User: Which surface of the target, a PPC domain-containing protein from Bacillota, does this 82-residue minibinder cover?

Target: MNGLGAADDVTVGVYFPATQEYKSNQFQGEYEIISLHGTLTTQEDQPYGHFHMSIGDQEGRVFGGHLNRAVISATCELVVTLLGGRVERRMDPEIGLNLMAFEA

Starting binder: GVPIKIILIGGGVGVEIKIVFNDDGTYTVTVTVKTDPPNVKRVVVPVDEDEEVTVIIIIRYDKKTNKVTPELTVIRRRRRHQ

Backbone model:
């Protein structure tokens, strides 16, 4: 899934695999959504969304990370590509992330 | 199928995007603007192994009228063989 638009409340984060720590950053104000990219998969028969977002401010600074939350303030344009079949996610305890799992 | 839900909030009106992969190999894409009564746009999209189907979802918020307008467009492309 790809997207663009405008948002006024955005939370994104960065995962550091070496320490398995996650830092969250919150942005309030008027921002351009420069990019939204991600996949919709499943984990344990439940939907699993994995998205990254980049936002721009009025000074042209760009911020981004793993998308937790965004509130649309004007428009949001989403392009979804649908493929046959499903992809499952499974936890990898060495990395500490839910990774795509493909059947052979 | 498993529903996939994306919730977007514009102009104080909730918008729900629900994507369900049905057991018959089709997708159901539903956009609900949570007014009273709800404004619902829905498409059912079959997807073959050799196809890509693009669904374009546009959510517009008009500040002058305080209206949220959903639009859905379906574009079908058969993948090139050999």
């Amino acid at each position: 899934m790809n997207g663009l638009g405008a948002a006024d409340d955005v939370t994104v984060g960065v995962y550091f695999p070496a320490t398995q720590e996650y830092k969250s950053n919150q942005f309030q104000g008027e921002y351009e959504i420069i990019s939204l990219h991600g996949t919709l998969t499943t984990q344990e028969d439940q939907p699993y969304g994995h998205f990254h977002m980049s936002i721009g401010d009025q000074e042209g600074r760009v911020f981004g990370g793993h998308l937790n939350r965004a509130v649309i303030s004007a428009t949001c344009e989403l392009v979804v590509t649908l493929l046959g079949g499903r992809v499952e996610r499974r936890m990898d305890p060495e990395i500490g992330l839910n990774l795509m799992a493909f059947e052979a | 199928g498993v529903p996939i839900k994306i919730i977007l909030i514009g102009g104080g009106v909730g918008v729900e995007i629900k994507i369900v992969f049905n057991d018959d190999g089709t997708y159901t894409v539903t956009v609900t603007v949570k007014t009273d009564p709800p404004n619902v746009k829905r498409v059912v999209v079959p997807v073959d192994e050799d196809e890509e189907v693009t669904v374009i979802i546009i959510i517009r918020y008009d500040k002058k009228t305080n209206k949220v307008t959903p639009e859905l467009t379906v574009i079908r492309r058969r993948r090139r063989h050999q």

Expert: Mostly strands. The binder's fifth strand pairs backbone to backbone along target A74 to L82, while its first strand lies against target L40, P47, V71 and I72. All structures and outcomes here are computed, so experiments might show something different. Each round is compared with the parent, the best design so far.

User: What does V55I do?

Expert: It is predicted to be neutral and is not kept. Either side chain on this fifth-strand position rests against target L82, and the backbone hydrogen bond to target V80 persists.

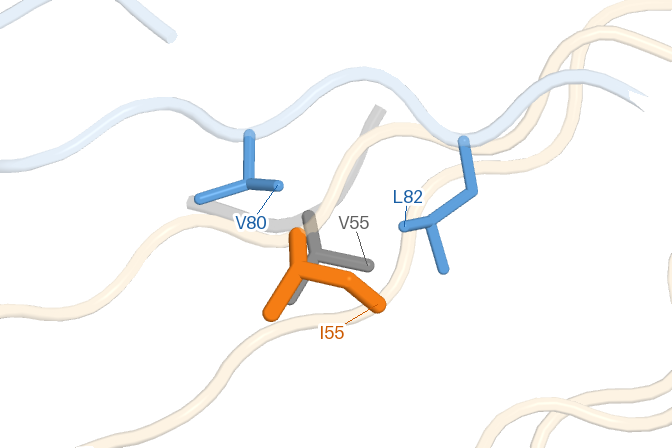
V55I is shown with the old side chain in gray, the new one in orange, and target V80 and L82 in blue. These views use one predicted model apiece and draw its polar contacts as dashes; the description keeps to bonds found in a majority of the models.

User: And I9M, in the first strand?

Expert: Predicted binding is about the same, so isoleucine stays. Flexible methionine reproduces its contact with target V71 and its backbone bond to target I72.

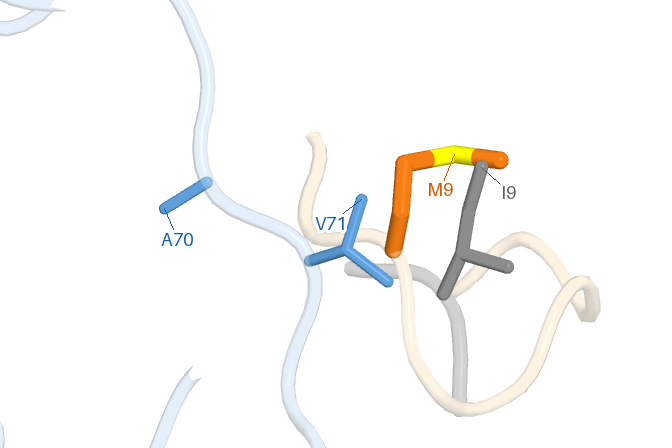
I9M is shown beside target A70 and V71.

User: What about I4E+L8I+Y27F?

Expert: The set is predicted to be neutral and is dropped. Charged E4 only grazes target L40 and P47, where isoleucine packs, while I8 still meets target I72. Lacking a hydroxyl, F27 loses the hydrogen bond to the target L83 backbone but touches target L82 and L83, which binder V47 leaves. The contacts do not explain why these losses are tolerated.

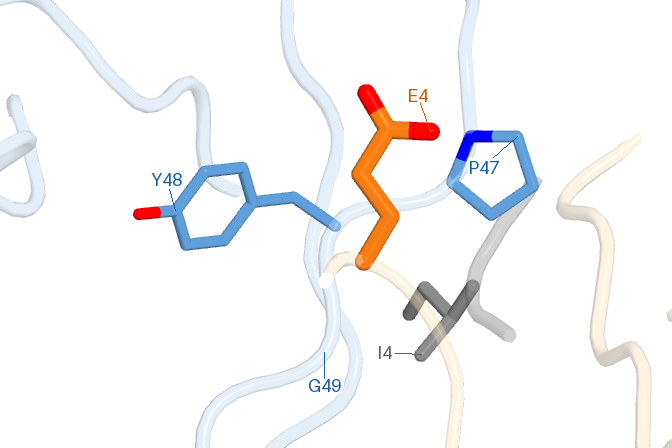
I4E appears with target P47, Y48 and G49, the old binder overlaid on the new pose.

User: How does T54K fare?

Expert: It is predicted to bind more tightly and becomes the parent. Threonine hardly reaches the target from the fifth strand, whereas lysine lies along target V79 and hydrogen-bonds to target T81. A long hydrocarbon stem with a polar tip probably suits this mixed patch, even though binder L8 loses contact with target I72.

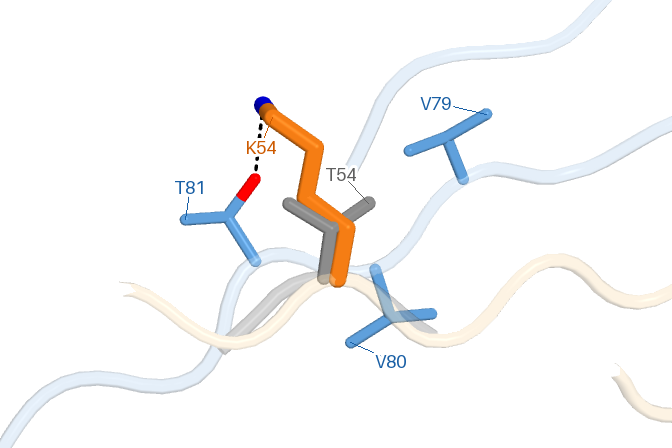
T54K is shown with target V79, V80 and T81.

User: Does V45L change anything?

Expert: Little changes in predicted binding, and the parent stands. Valine in the fourth strand rests on target L82 while leucine only brushes it, suggesting that this contact is dispensable.

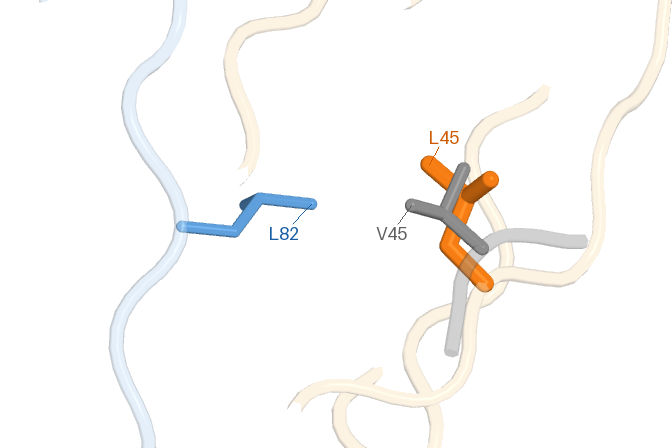
V45L is shown near target L82.

User: And V53I?

Expert: It is predicted to be neutral and is not retained. The backbone bond to target L82 fades, as does the bond from binder K54 to target T81. Why this costs so little is unclear.

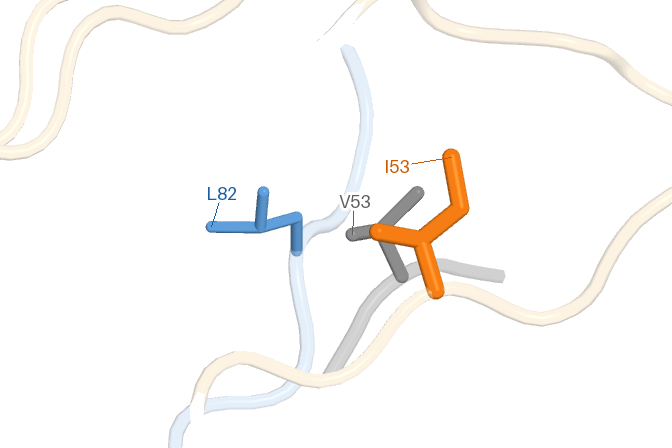
V53I is shown beside target L82.

User: What happens with I9F+Y27F+K63P?

Expert: This variant is predicted to bind more weakly and is discarded. Proline removes a binder loop's salt bridge to target E30 and its packing against target S73. F27 loses its hold on target L83, and F9, like the parent's isoleucine, makes only glancing contact. Binder K54 trades its hydrogen bond to target T81 for packing. The lost charge pair is a plausible cause, but it is not isolated.

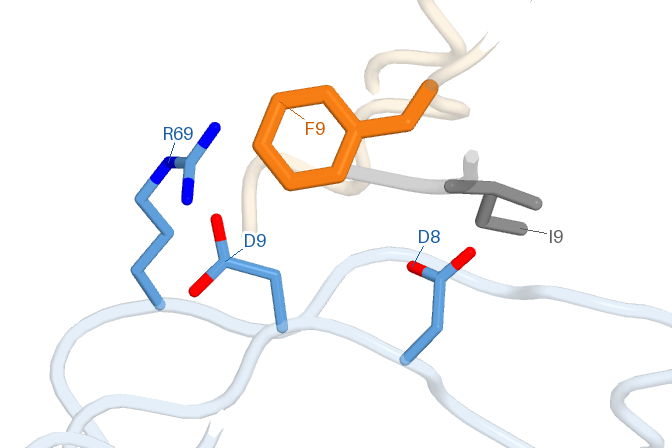
I9F appears with target D8, D9 and R69, the old binder overlaid on the new pose.

User: What about I4Y?

Expert: The prediction is neutral, so the parent stays. The parent's isoleucine contacts target P47, and the larger ring also reaches target L40, G49 and F51. Covering more surface need not improve predicted binding.

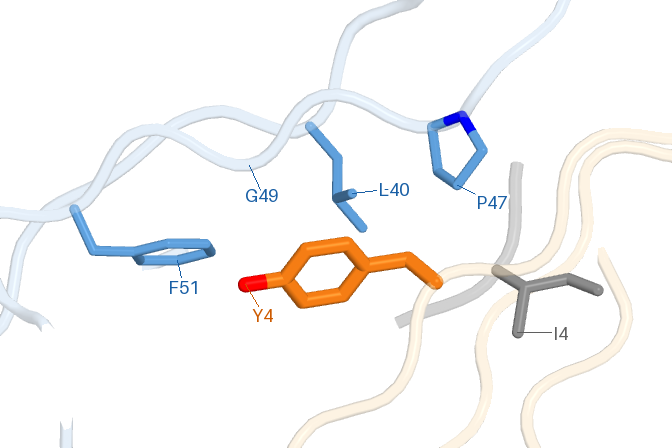
I4Y is shown with target L40, P47, G49 and F51.

User: And I57W?

Expert: It is predicted to be deleterious and is rejected. Binder I57 pairs with the backbone of target L78, but with tryptophan no reliable complex emerges. The bulky ring may not fit where the strands join.

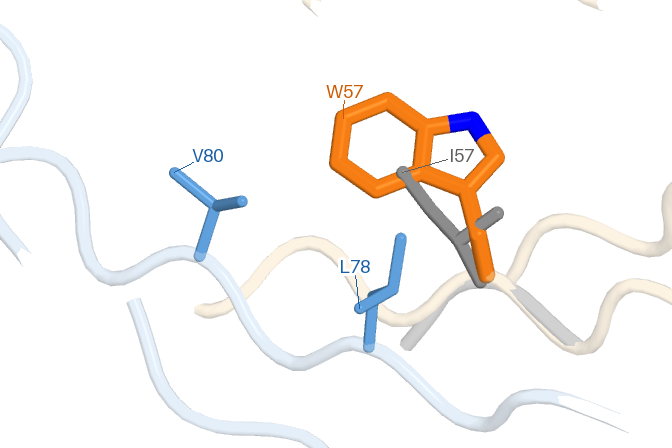
I57W is shown with target L78 and V80.

User: How about V2M+Y27L+I56N?

Expert: It is predicted to bind far more weakly and is dropped. In the parent, Y27 engages target L82 and L83, while binder V2 and I56 only skim the surface. The variant cannot be placed with confidence, so explanations are tentative: leucine lacks tyrosine's ring and hydroxyl, and asparagine favors strands less than isoleucine does.

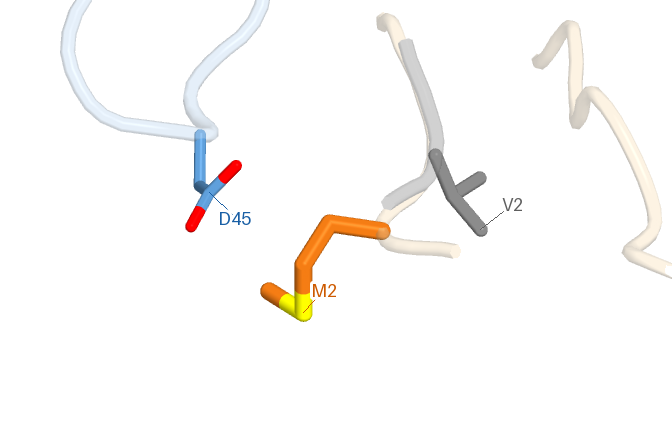
V2M appears with target D45, the variant overlaid on the parent's pose.

User: What does I4H+I9F+V55A do?

Expert: The combination is predicted to be beneficial and becomes the parent. H4 keeps the contact with target P47, adds target L40 and T41, and hydrogen-bonds to the latter's backbone. F9 replaces a glancing contact with packing against target R69 and V71 and backbone bonds to target A70 and I72. Small A55 preserves pairing with target V80, although binder K54 loses its hydrogen bond. A better-seated first strand may explain the gain, but no single substitution can take the credit.

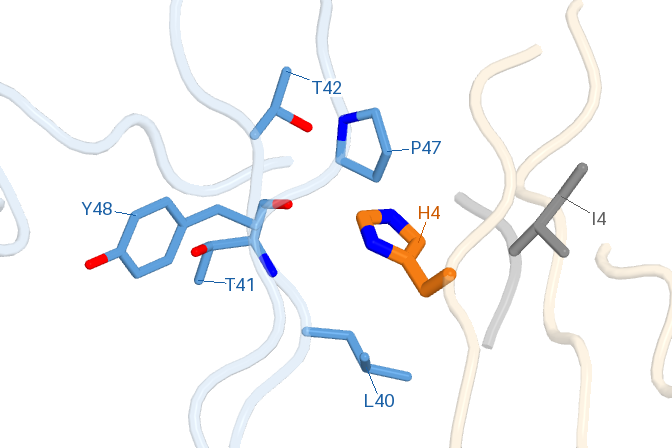
I4H is shown with target L40, T41, T42, P47 and Y48.

User: And V2I+F21Q+R79L?

Expert: Predicted binding is essentially unchanged, and none is kept. I2 gives up valine's contacts with target D45, Q46 and P47. In the second strand, Q21 exchanges ring packing against target G85 and R86 for a hydrogen bond to the G85 backbone. Binder loop position 79 contributes little contact either way.

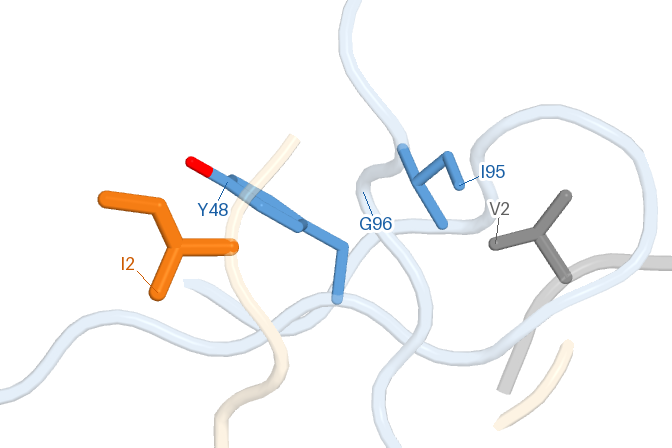
V2I appears with target Y48, I95 and G96, the old binder overlaid on the new pose.

User: What about L8M?

Expert: It is predicted to be neutral, so leucine stays. Methionine keeps target I72 and reaches target C76, but binder F9 loses its backbone bond to target A70, perhaps offsetting that gain.

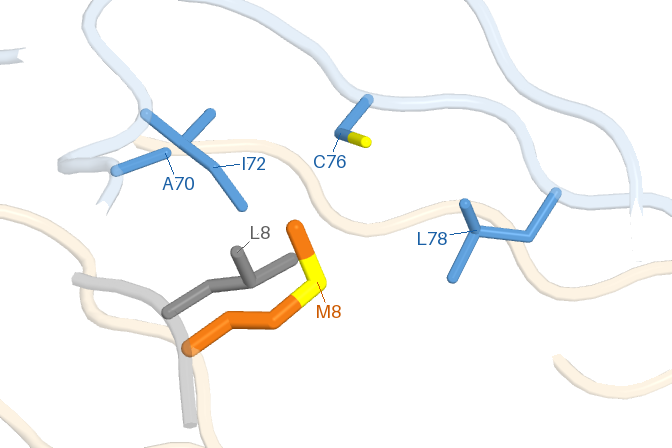
L8M is shown with target A70, I72, C76 and L78.

User: How does V2I+G10A+F21Q fare?

Expert: It is predicted to bind more tightly and is carried forward. Of valine's partners, I2 keeps only target D45, and Q21 again swaps packing for a bond to target G85. A10, like glycine, only grazes target I72, while binder I6 and I17 gain contacts with target L36 and L78, respectively. Since V2I+F21Q is predicted to be neutral alongside R79L, alanine may help by stiffening the first strand, though it is not tested alone.

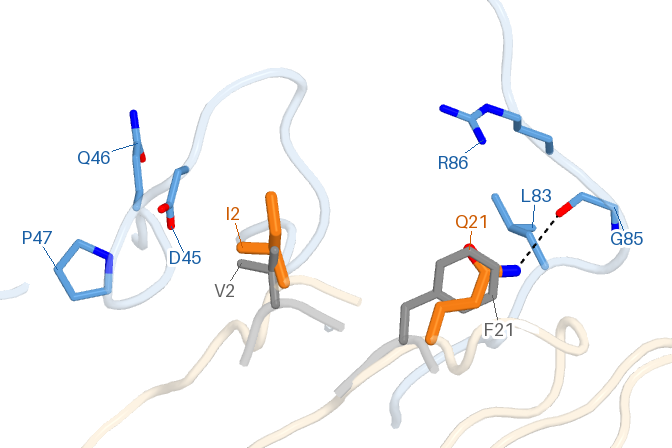
V2I and F21Q are shown with target D45, Q46, P47, L83, G85 and R86.

User: And P3T?

Expert: It is predicted to be beneficial and gives a new parent. Both residues merely brush target P47, so the effect seems indirect: threonine restores a backbone NH and suits a strand better than proline. Binder I2 gains packing against target P47 and binder Q21 bonds to target R86, although some hydrophobic contacts elsewhere disappear.

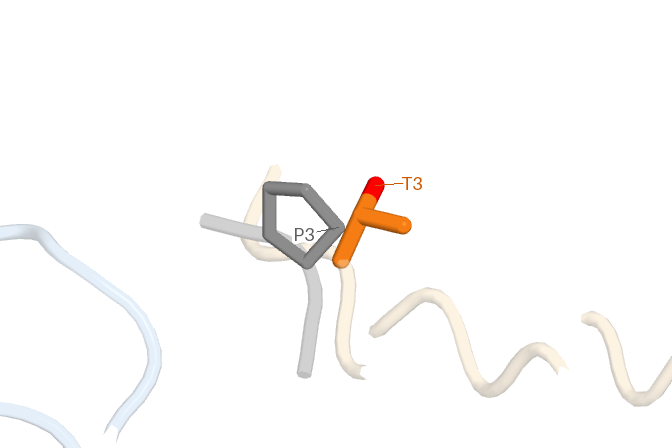
P3T is shown with no target residue close enough to draw.

User: What does G1D+Y27F+Y61R do?

Expert: It is predicted to bind more weakly, so the parent stands. D1 finds no stable partner, where glycine grazes target R86, and F27 loses the hydrogen bond to target L83. R61 keeps tyrosine's contacts with target A74 but replaces packing against target S73 with a bond to its backbone. Binder F9 and Q21 also lose bonds to target A70 and R86, respectively. The blame cannot be assigned to one substitution.

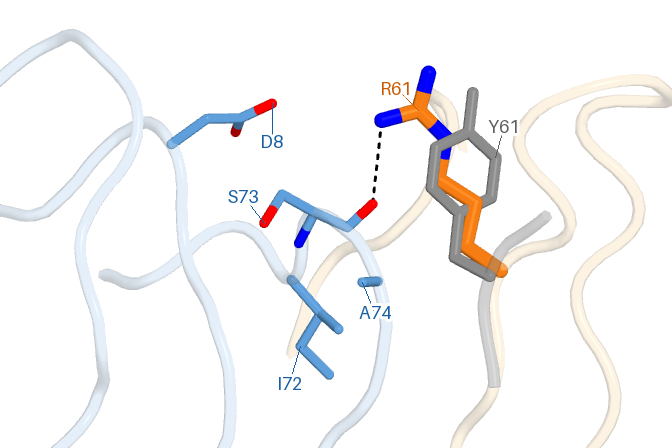
Y61R is shown with target D8, I72, S73 and A74.

User: Which design is best overall?

Expert: The one carrying V2I+P3T+I4H+I9F+G10A+F21Q+T54K+V55A. It is predicted to bind far more tightly than the starting binder, with a confidently modelled interface.

Final binder: GITHKIILFAGGVGVEIKIVQNDDGTYTVTVTVKTDPPNVKRVVVPVDEDEEVKAIIIIRYDKKTNKVTPELTVIRRRRRHQ

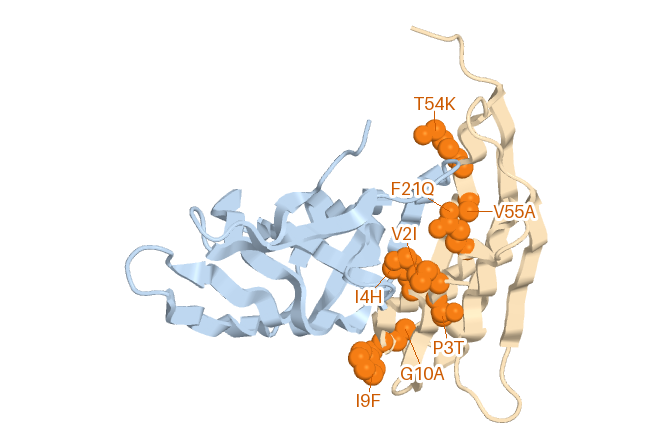
The final complex shows the target in pale blue and the binder in pale orange, with side chains that differ from the start as orange spheres.

User: What does this target want from a binder?

Expert: The predictions favor strand pairing, with binder positions 53, 55, 57, 59 and 61 running along target L82 to A74, and position 9 pairing with target A70 and I72. Position 55 tolerates small or branched hydrophobic side chains. The clearest individual gains come from a long, polar-tipped lysine at binder 54, beside target V79 and T81, and threonine replacing proline at binder 3.

Evidence from combinations is less direct. It favors a ring that can pack and hydrogen-bond at binder 4, hydrophobic side chains at 8 and 9, and alanine at 10, with glutamine accommodated at 21. It also supports keeping binder Y27 against target L82 and L83, Y61 against target S73 and A74, and positive K63 opposite target E30.

The predictions disfavor tryptophan at binder 57 and suggest caution with strand-weakening substitutions or removing several anchors together. Extra bulk alone, as in I4Y or V55I, brings no predicted benefit.